Substitutions in a minibinder directed at a Klebsiella glycosyltransferase

The target is a glycosyltransferase family 2 protein from Klebsiella, possibly a single domain of the full protein. The binder is a 94-residue miniprotein.

Target sequence: MCKVSVIVPVYNVEKYLPECIDSLLKQTFEDVEFIFVNDGSTDLSSNILEKYKELDQRIIIINKTNGGVVTTRPIGLKSATGQYIMFLDSDDTLPPNAIETMYSLANSNNCERLC

Starting binder sequence: QPPLLRIVETPAEAPGRRPTYQALIPLDPDAPAVFQIDSPAVRRVLEISLDYRAYRQNREAIDRILARALEDPEIEVEELREEFEAVIERVRSQ

Here is the predicted structure of the unmutated complex.
């Protein structure tokens, strides 16, 4: 069981996927799992995912037939074991301290209100 | 239990990074959700009393607020708070 589950839908994103995965592996927050849901990609996306899975045990790959993001996110959620979930698009990247920053705020003792 | 809304602003972390937003959503209804908005000029991190079920039910409204804040880094913090409070109020009335 981990603190954060990052769910990434993947469909024909071979051009962007390496940068997305690299940004996740560089996160300063370590108690995290990365769930990639491959929505029936026909490009090199699947090969890229398998290559990265060999490098990092936190990567989880789920393969499904194509159905679009509306079908992909629930599958990732069902696999998630984290206290929190985060969705990330496979053509996006995450700054190195993003998960740590958000998780720390969610668990801080919050005696002040900004509004 | 009143909603908890906290906004923290910091300088943008990386020049040239594509603007985006992220959401950290709790499965425990007692824990707060966190939204991070990374615009070219500023990062805003918001803490909101909202769980995954409420988020999913109101996702379109939340996404519109986040997208607008991403496109307009000059939007006032108070205006952003008011828009989220409207969503929170709708959730609590359900």
């Amino acid at each position: 069981m981990c603190k954060v589950s990052v769910i990434v839908p993947v469909y024909n994103v071979e051009k962007y996927l390496p940068e997305c995965i690299d940004s996740l592996l560089k996160q300063t927050f370590e108690d995290v799992e990365f769930i990639f849901v491959n929505d029936g990609s026909t490009d090199l996306s699947s090969n890229i995912l398998e290559k990265y899975k060999e490098l990092d045990q936190r990567i989880i790959i789920i393969n499904k037939t194509n159905g679009g993001v509306v079908t992909t996110r629930p599958i990732g959620l069902k696999s998630a074991t984290g206290q929190y979930i985060m969705f990330l698009d496979s053509d996006d990247t995450l700054p190195p301290n993003a998960i740590e920053t958000m998780y720390s705020l969610a668990n801080s003792n919050n005696c002040e209100r900004l509004c | 239990q009143p909603p908890l809304l906290r906004i923290v602003e910091t300088p943008a972390e990386a020049p040239g990074r594509r603007p985006t937003y992220q959401a950290l959503i709790p499965l425990d209804p007692d824990a707060p959700a966190v939204f991070q908005i990374d615009s070219p000029a500023v990062r805003r991190v918001l803490e909101i009393s909202l769980d995954y079920r409420a988020y999913r039910q109101n996702r379109e409204a939340i996404d519109r607020i986040l997208a607008r804040a991403l496109e307009d880094p000059e939007i006032e913090v108070e205006e952003l708070r008011e828009e989220f409070e409207a969503v929170i109020e709708r959730v609590r009335s359900q």

The site comprises a target strand around Y84 to M86, a loop from D91 to P95 and a helix bearing M102, L105 and A106. The starting binder pairs its second strand with the target strand through backbone hydrogen bonds, and its sheet lies against the helix. All structures and binding outcomes here are computed, not measured. Each mutant is made from and compared with the current lead, initially the starting binder.

(1) L24F alters binder strand 2, where leucine sits against target V4, Y84, M86 and M102. It is predicted to be strongly unfavorable for binding and is not kept. The mutant cannot be placed on the target with confidence. Phenylalanine is also hydrophobic, so its larger, rigid ring probably fits this pocket poorly.

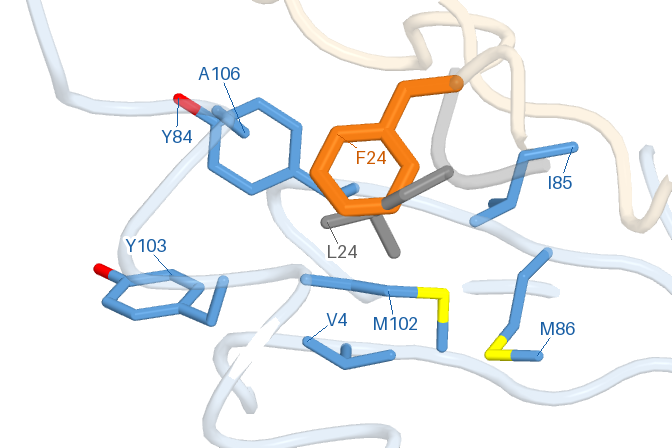
L24F near target V4, Y84, M86 and M102, with the old side chain gray, the new one orange and target residues blue. Here and below, any dashes link polar atoms that lie close in one sampled model; the text goes by what most predictions agree on, which may be fewer bonds.

(2) D38T replaces an aspartate in binder strand 3 that only grazes target P95. Predicted affinity declines from that of the current lead, and aspartate stays. No reliable complex emerges. Threonine is short and unlikely to reach further, but so faint an original contact does not explain the loss.

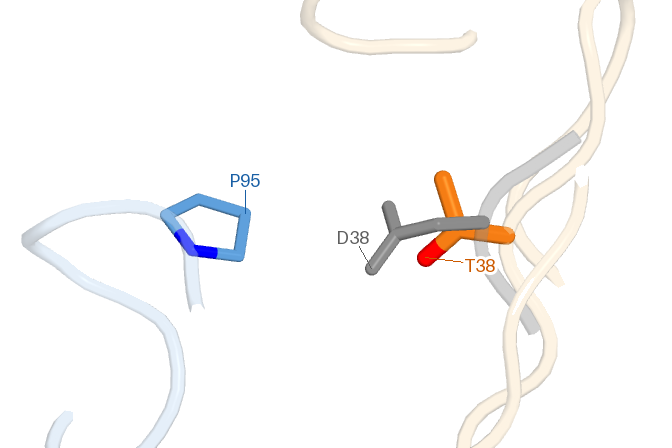
D38T beside target P95.

(3) Y52E changes a tyrosine in binder helix 1 that rests on target L77 and I85. The substitution is likely to be highly detrimental to binding and is discarded. The binding mode becomes uncertain. Glutamate presumably removes aromatic cover from these nonpolar residues and places a poorly solvated charge beside them.

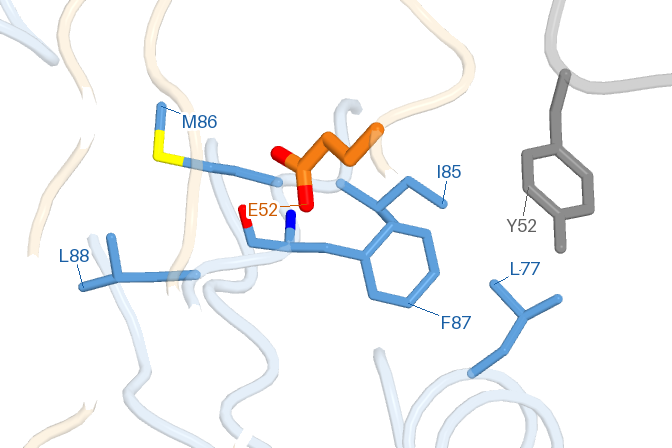
Y52E superposed on the lead's pose, near target L77 and I85.

(4) T20K+A23W+R81I alters binder strand 2 and helix 2. T20 hydrogen-bonds to target D92, A23 brushes target I85, M86 and F87, and R81 makes no persistent target contact. After these substitutions, modelled affinity is much lower, and none is retained. The mutant has no dependable pose. Tryptophan may crowd the paired strands, although its effect cannot be separated from the others.

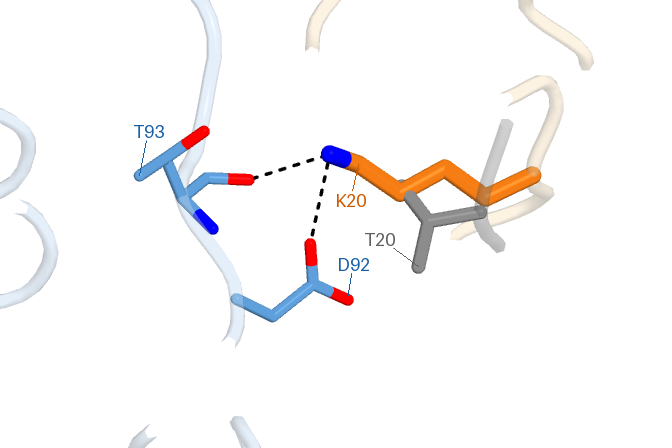
T20K beside target D92 and T93.

(5) P26M replaces a proline in binder strand 2 that lies on target Y84. It is computed to be very unfavorable for binding, so proline remains. The complex is no longer predicted with confidence. Proline may both fit the tyrosine ring and restrain the backbone between binder I25 and L27, which hydrogen-bond to the target's main chain.

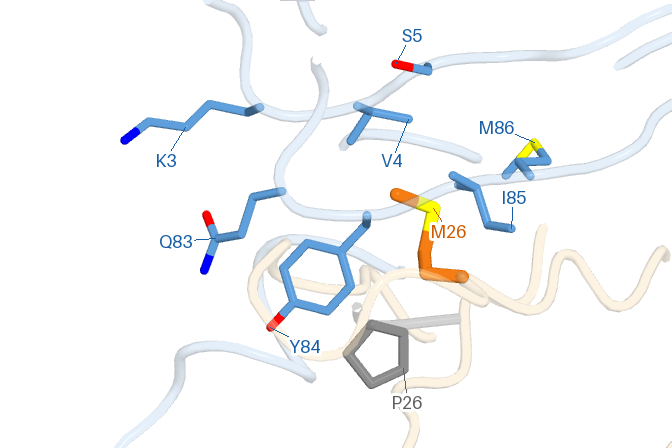
P26M superposed on the lead's pose, near target Q83, Y84 and I85.

(6) R6S alters binder strand 1, where arginine lies along target L105 and hydrogen-bonds to target S108. Predicted affinity falls far below that of the current lead, which is unchanged. No convincing pose is obtained. Serine is probably too short either to cover the leucine or to reach polar groups at the helix end.

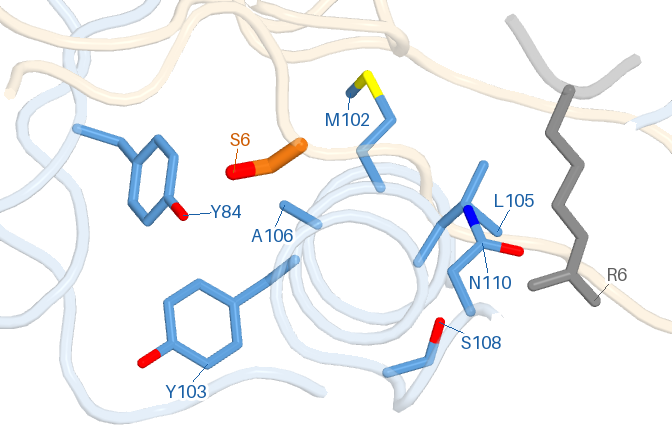
R6S superposed on the lead's pose, near target L105 and S108.

(7) P32S changes a proline in binder strand 3 that has marginal contact with target Y84 and A106. It is likely beneficial for binding, and the mutant becomes the current lead. Serine touches the same residues just as lightly, while binder A31 loses its contact with target Y84. These contacts do not account for the gain.

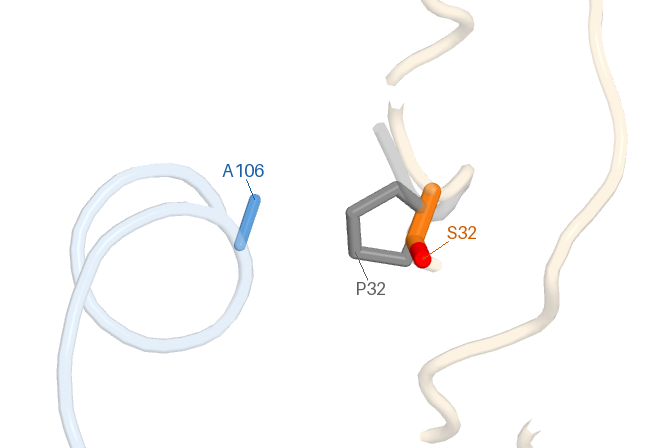
P32S beside target A106.

(8) V8Y+V34Y+R43W spans binder strands 1, 3 and 4. V8 grazes target L105, V34 sits on target M102 and A106, and R43 hydrogen-bonds to target N97. With these substitutions, expected affinity is far lower, and the set is dropped. The mutant's placement is unreliable. The added rings may hold the sheet away from the helix, but no single one can be blamed.

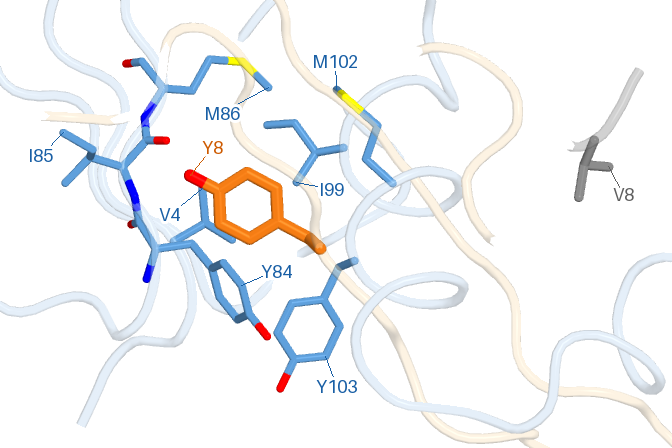
V8Y superposed on the lead's pose, with target Y84, M86 and M102.

(9) L46E+E47D+R59Y alters binder strand 4 and helix 1. L46 lightly touches target L105, E47 rests on it, and R59 lies near the like charge of target R73. The combination is predicted to be strongly unfavorable and is not adopted. No trustworthy complex results. Any relief of charge repulsion may be outweighed by acidic groups and reduced packing near target L105, though the effects are not isolated.

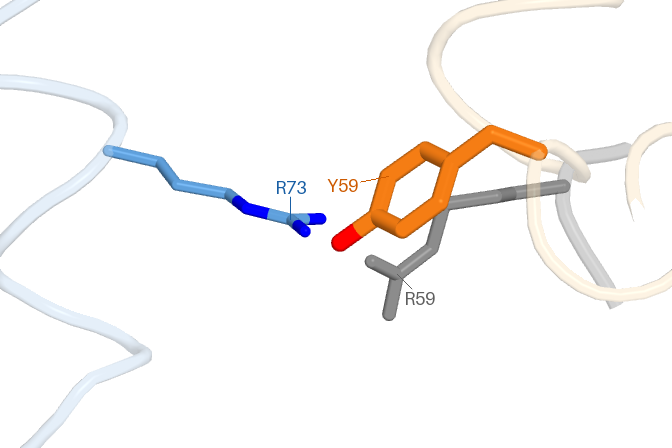
R59Y superposed on the lead's pose, near target R73.

(10) Q22F replaces a glutamine in binder strand 2 that contacts target L94 and M102. Computed affinity drops sharply relative to the current lead, so glutamine stays. The pose cannot be assigned confidently. Although these neighbors are nonpolar, the space may suit a slim, flexible side chain better than a ring.

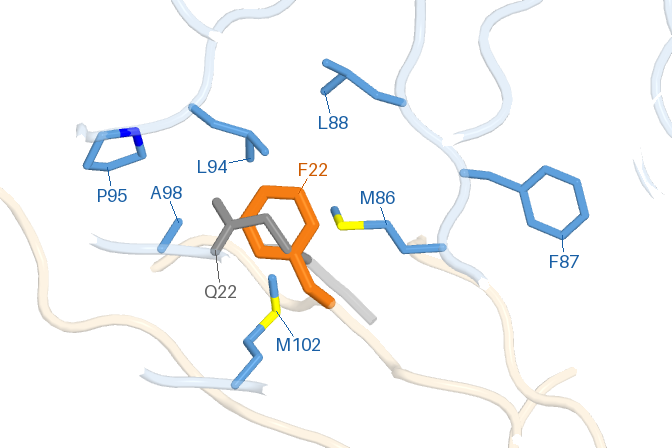
Q22F near target L88, L94 and M102.

(11) Q36M alters binder strand 3, where glutamine lies against target M102. It is expected to benefit binding and is carried forward. Methionine keeps that contact and also reaches target A98. Similar in length and flexibility to glutamine, it probably matches this nonpolar helix face better without crowding it.

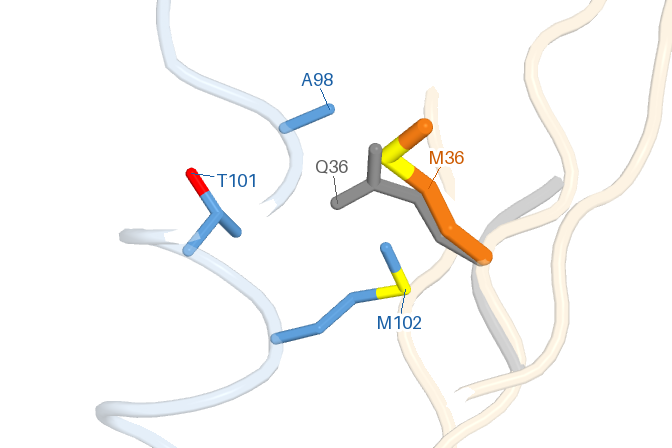
Q36M beside target A98, T101 and M102.

(12) E13T+P26F+V45I changes a binder loop and strands 2 and 4. E13 hydrogen-bonds to target N97, P26 lies on target Y84, and V45 contacts target L105. Afterward, predicted affinity is much lower, and the current lead stands. The binding mode is unresolved. Loss of the proline could suffice, given P26M, but the other substitutions may contribute.

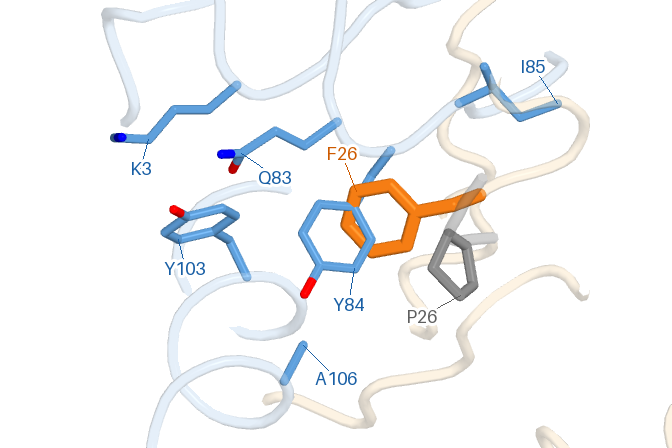
P26F superposed on the lead's pose, near target Q83, Y84 and I85.

(13) D38R returns to the binder strand 3 aspartate that skims target P95. It is predicted to be favorable for binding and gives the new lead. Arginine packs against P95, and the pose shifts. Binder V8 and V34 gain contact with target L105, and binder E47 gains a hydrogen bond to target T101. Binder R17 and L27 lose packing on target P95 and I85, respectively, and binder R43 loses its bond to target N97. Reach, which threonine lacks, may explain the benefit, together with this repositioning.

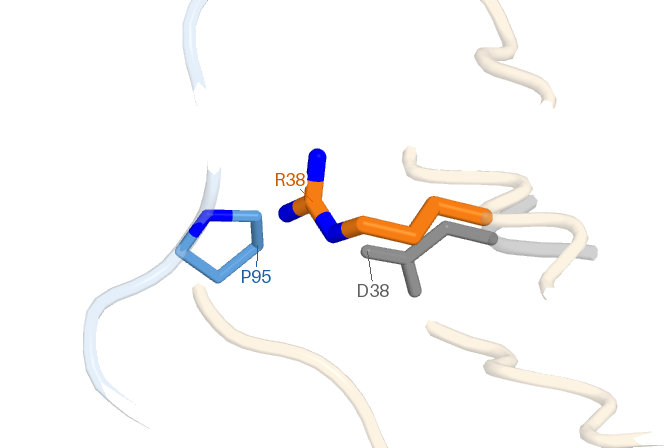
D38R beside target P95.

(14) P15E+E47F+S49V alters a binder loop and strand 4. P15 has no lasting target contact, E47 touches target T101 and hydrogen-bonds to it and to the target M102 backbone, and S49 rests on target L105. Modelled affinity improves over the current lead, and all three are retained. F47 spreads across target T101, M102 and L105, V49 keeps the L105 contact, and E15 remains unengaged. Binder Q22 gains contact with target L88, while binder V8 leaves target L105. Better nonpolar coverage of the helix is a plausible cause, but individual contributions are unknown.

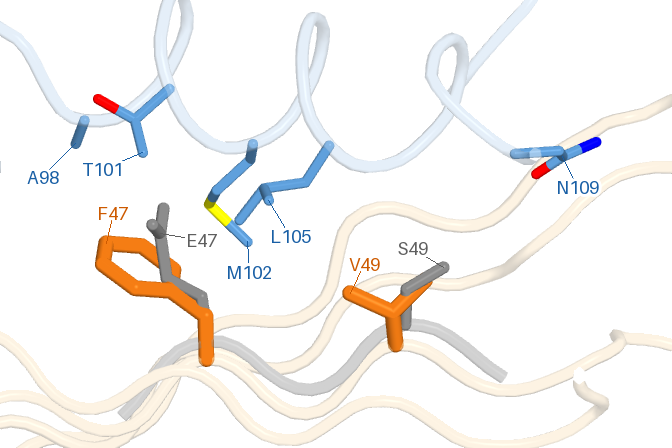
E47F and S49V near target T101, M102 and L105.

(15) S32P restores the original residue in binder strand 3, where serine just reaches target Y84 and A106. It is likely neutral for binding, and serine is kept. Proline now sits against target A106. The earlier advantage of serine may therefore depend on the surrounding sequence or pose.

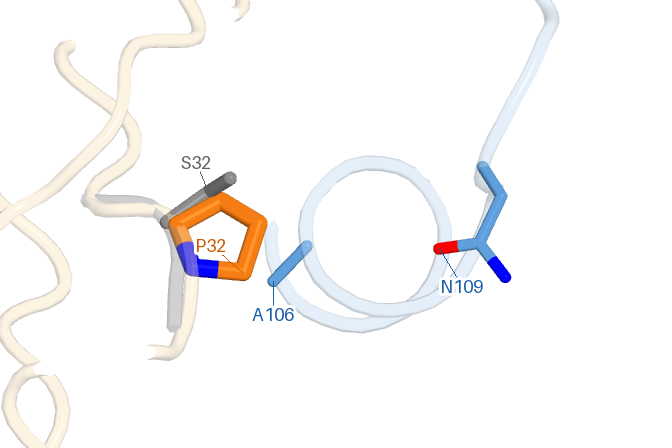
S32P near target A106 and N109.

(16) F47Y adds a hydroxyl to the binder strand 4 ring covering target T101, M102 and L105. After F47Y, predicted affinity is about the same, so phenylalanine remains. Tyrosine contacts the same residues, suggesting that the ring supplies the interaction and the hydroxyl is simply tolerated.

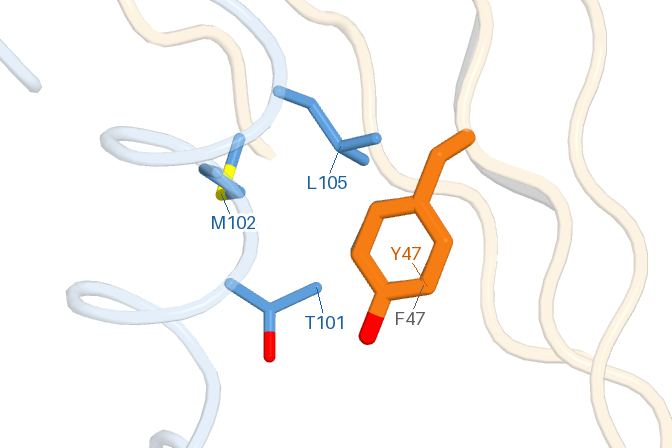
F47Y near target T101, M102 and L105.

(17) L24R replaces the binder strand 2 leucine nestled among target V4, Y84, M86 and M102. It is computed to be highly unfavorable and is set aside. No credible pose is found. Arginine would bring a long, charged group into a nonpolar pocket. Together with L24F, this suggests that both shape and hydrophobicity matter here.

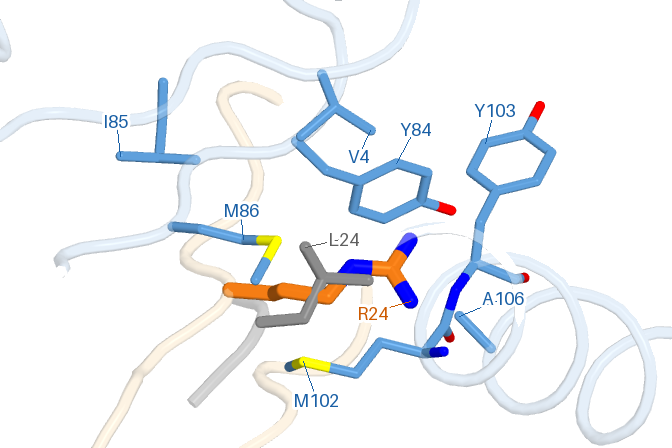
L24R near target V4, Y84, M86 and M102.

(18) P3N+R6Q+V34D alters a binder loop and strands 1 and 3. P3 grazes target N109, R6 hydrogen-bonds to the backbone of target L105 and S108, and V34 sits on target M102, L105 and A106. Expected affinity declines steeply from the current lead, and none is kept. The complex becomes uncertain. Burying aspartate against the helix and shortening the arginine are both plausible causes.

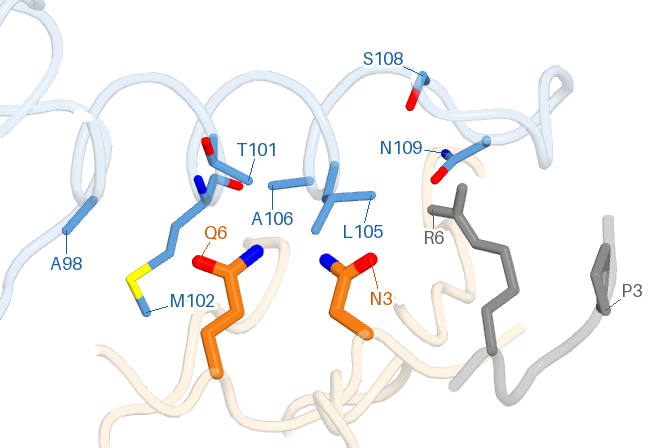
R6Q and P3N superposed on the lead's pose, near target L105, S108 and N109.

(19) R38Q changes the binder strand 3 arginine, which now packs against target P95 and hydrogen-bonds to the target T93 backbone. It is likely neutral for binding, and arginine is retained. Glutamine keeps the P95 contact without the T93 bond, while binder R6 gains a hydrogen bond to target S108. Sufficient length therefore seems more important than positive charge.

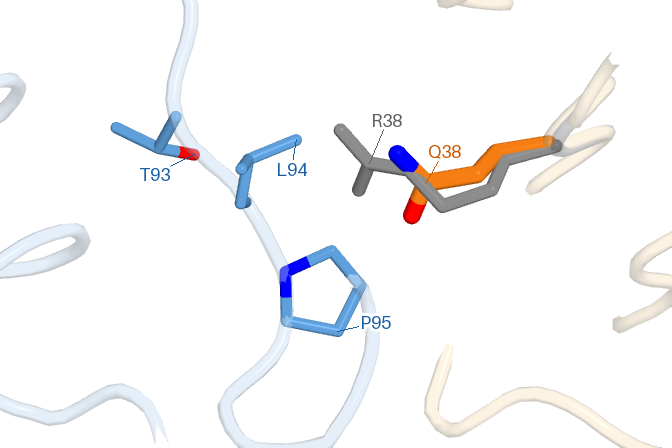
R38Q near target T93, L94 and P95.

The best design is the mutant from paragraph 14, carrying P15E+P32S+Q36M+D38R+E47F+S49V relative to the start. Its interface is modelled with confidence, and it is predicted to bind far better than the starting binder.

Final binder sequence: QPPLLRIVETPAEAEGRRPTYQALIPLDPDASAVFMIRSPAVRRVLFIVLDYRAYRQNREAIDRILARALEDPEIEVEELREEFEAVIERVRSQ

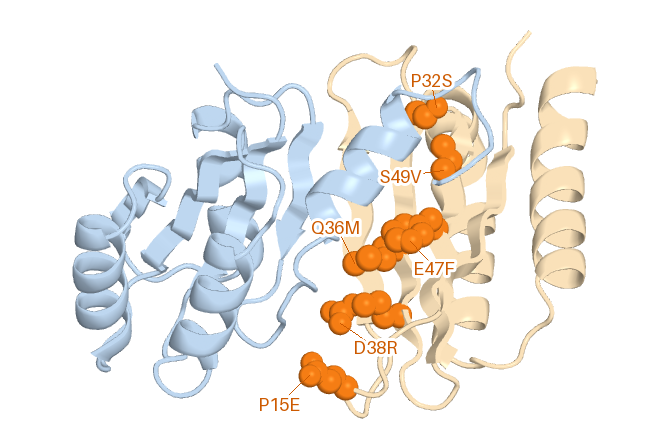
The final complex, with the target pale blue, the binder pale orange and side chains that differ from the start as orange spheres.

For this target, the predictions favor a paired strand beside a closely fitted nonpolar surface. Binder I25 and L27 bond through their backbones to target I85 and Q83. Nearby, the preferred binder residues are leucine at 24 in the target pocket of V4, Y84, M86 and M102, proline at 26 on target Y84, and glutamine at 22 against target L88 and L94. The target helix from A98 to A106 is best covered, among the designs tried, by binder valines at 34 and 49, methionine at 36 and phenylalanine or tyrosine at 47, although only methionine is individually shown to bring a predicted gain.

At the edges, the predictions favor long polar side chains on the binder: arginine at 6 for the helix end, and arginine or glutamine at 38 for target P95. Binder R18 also keeps its salt bridge to target D92, though it is never varied. The computed results argue against phenylalanine at binder positions 22 and 24, arginine at 24, replacing P26, shortening R6, threonine at 38 and glutamate in place of Y52. Added hydrophobic bulk appears useful only where there is room for it.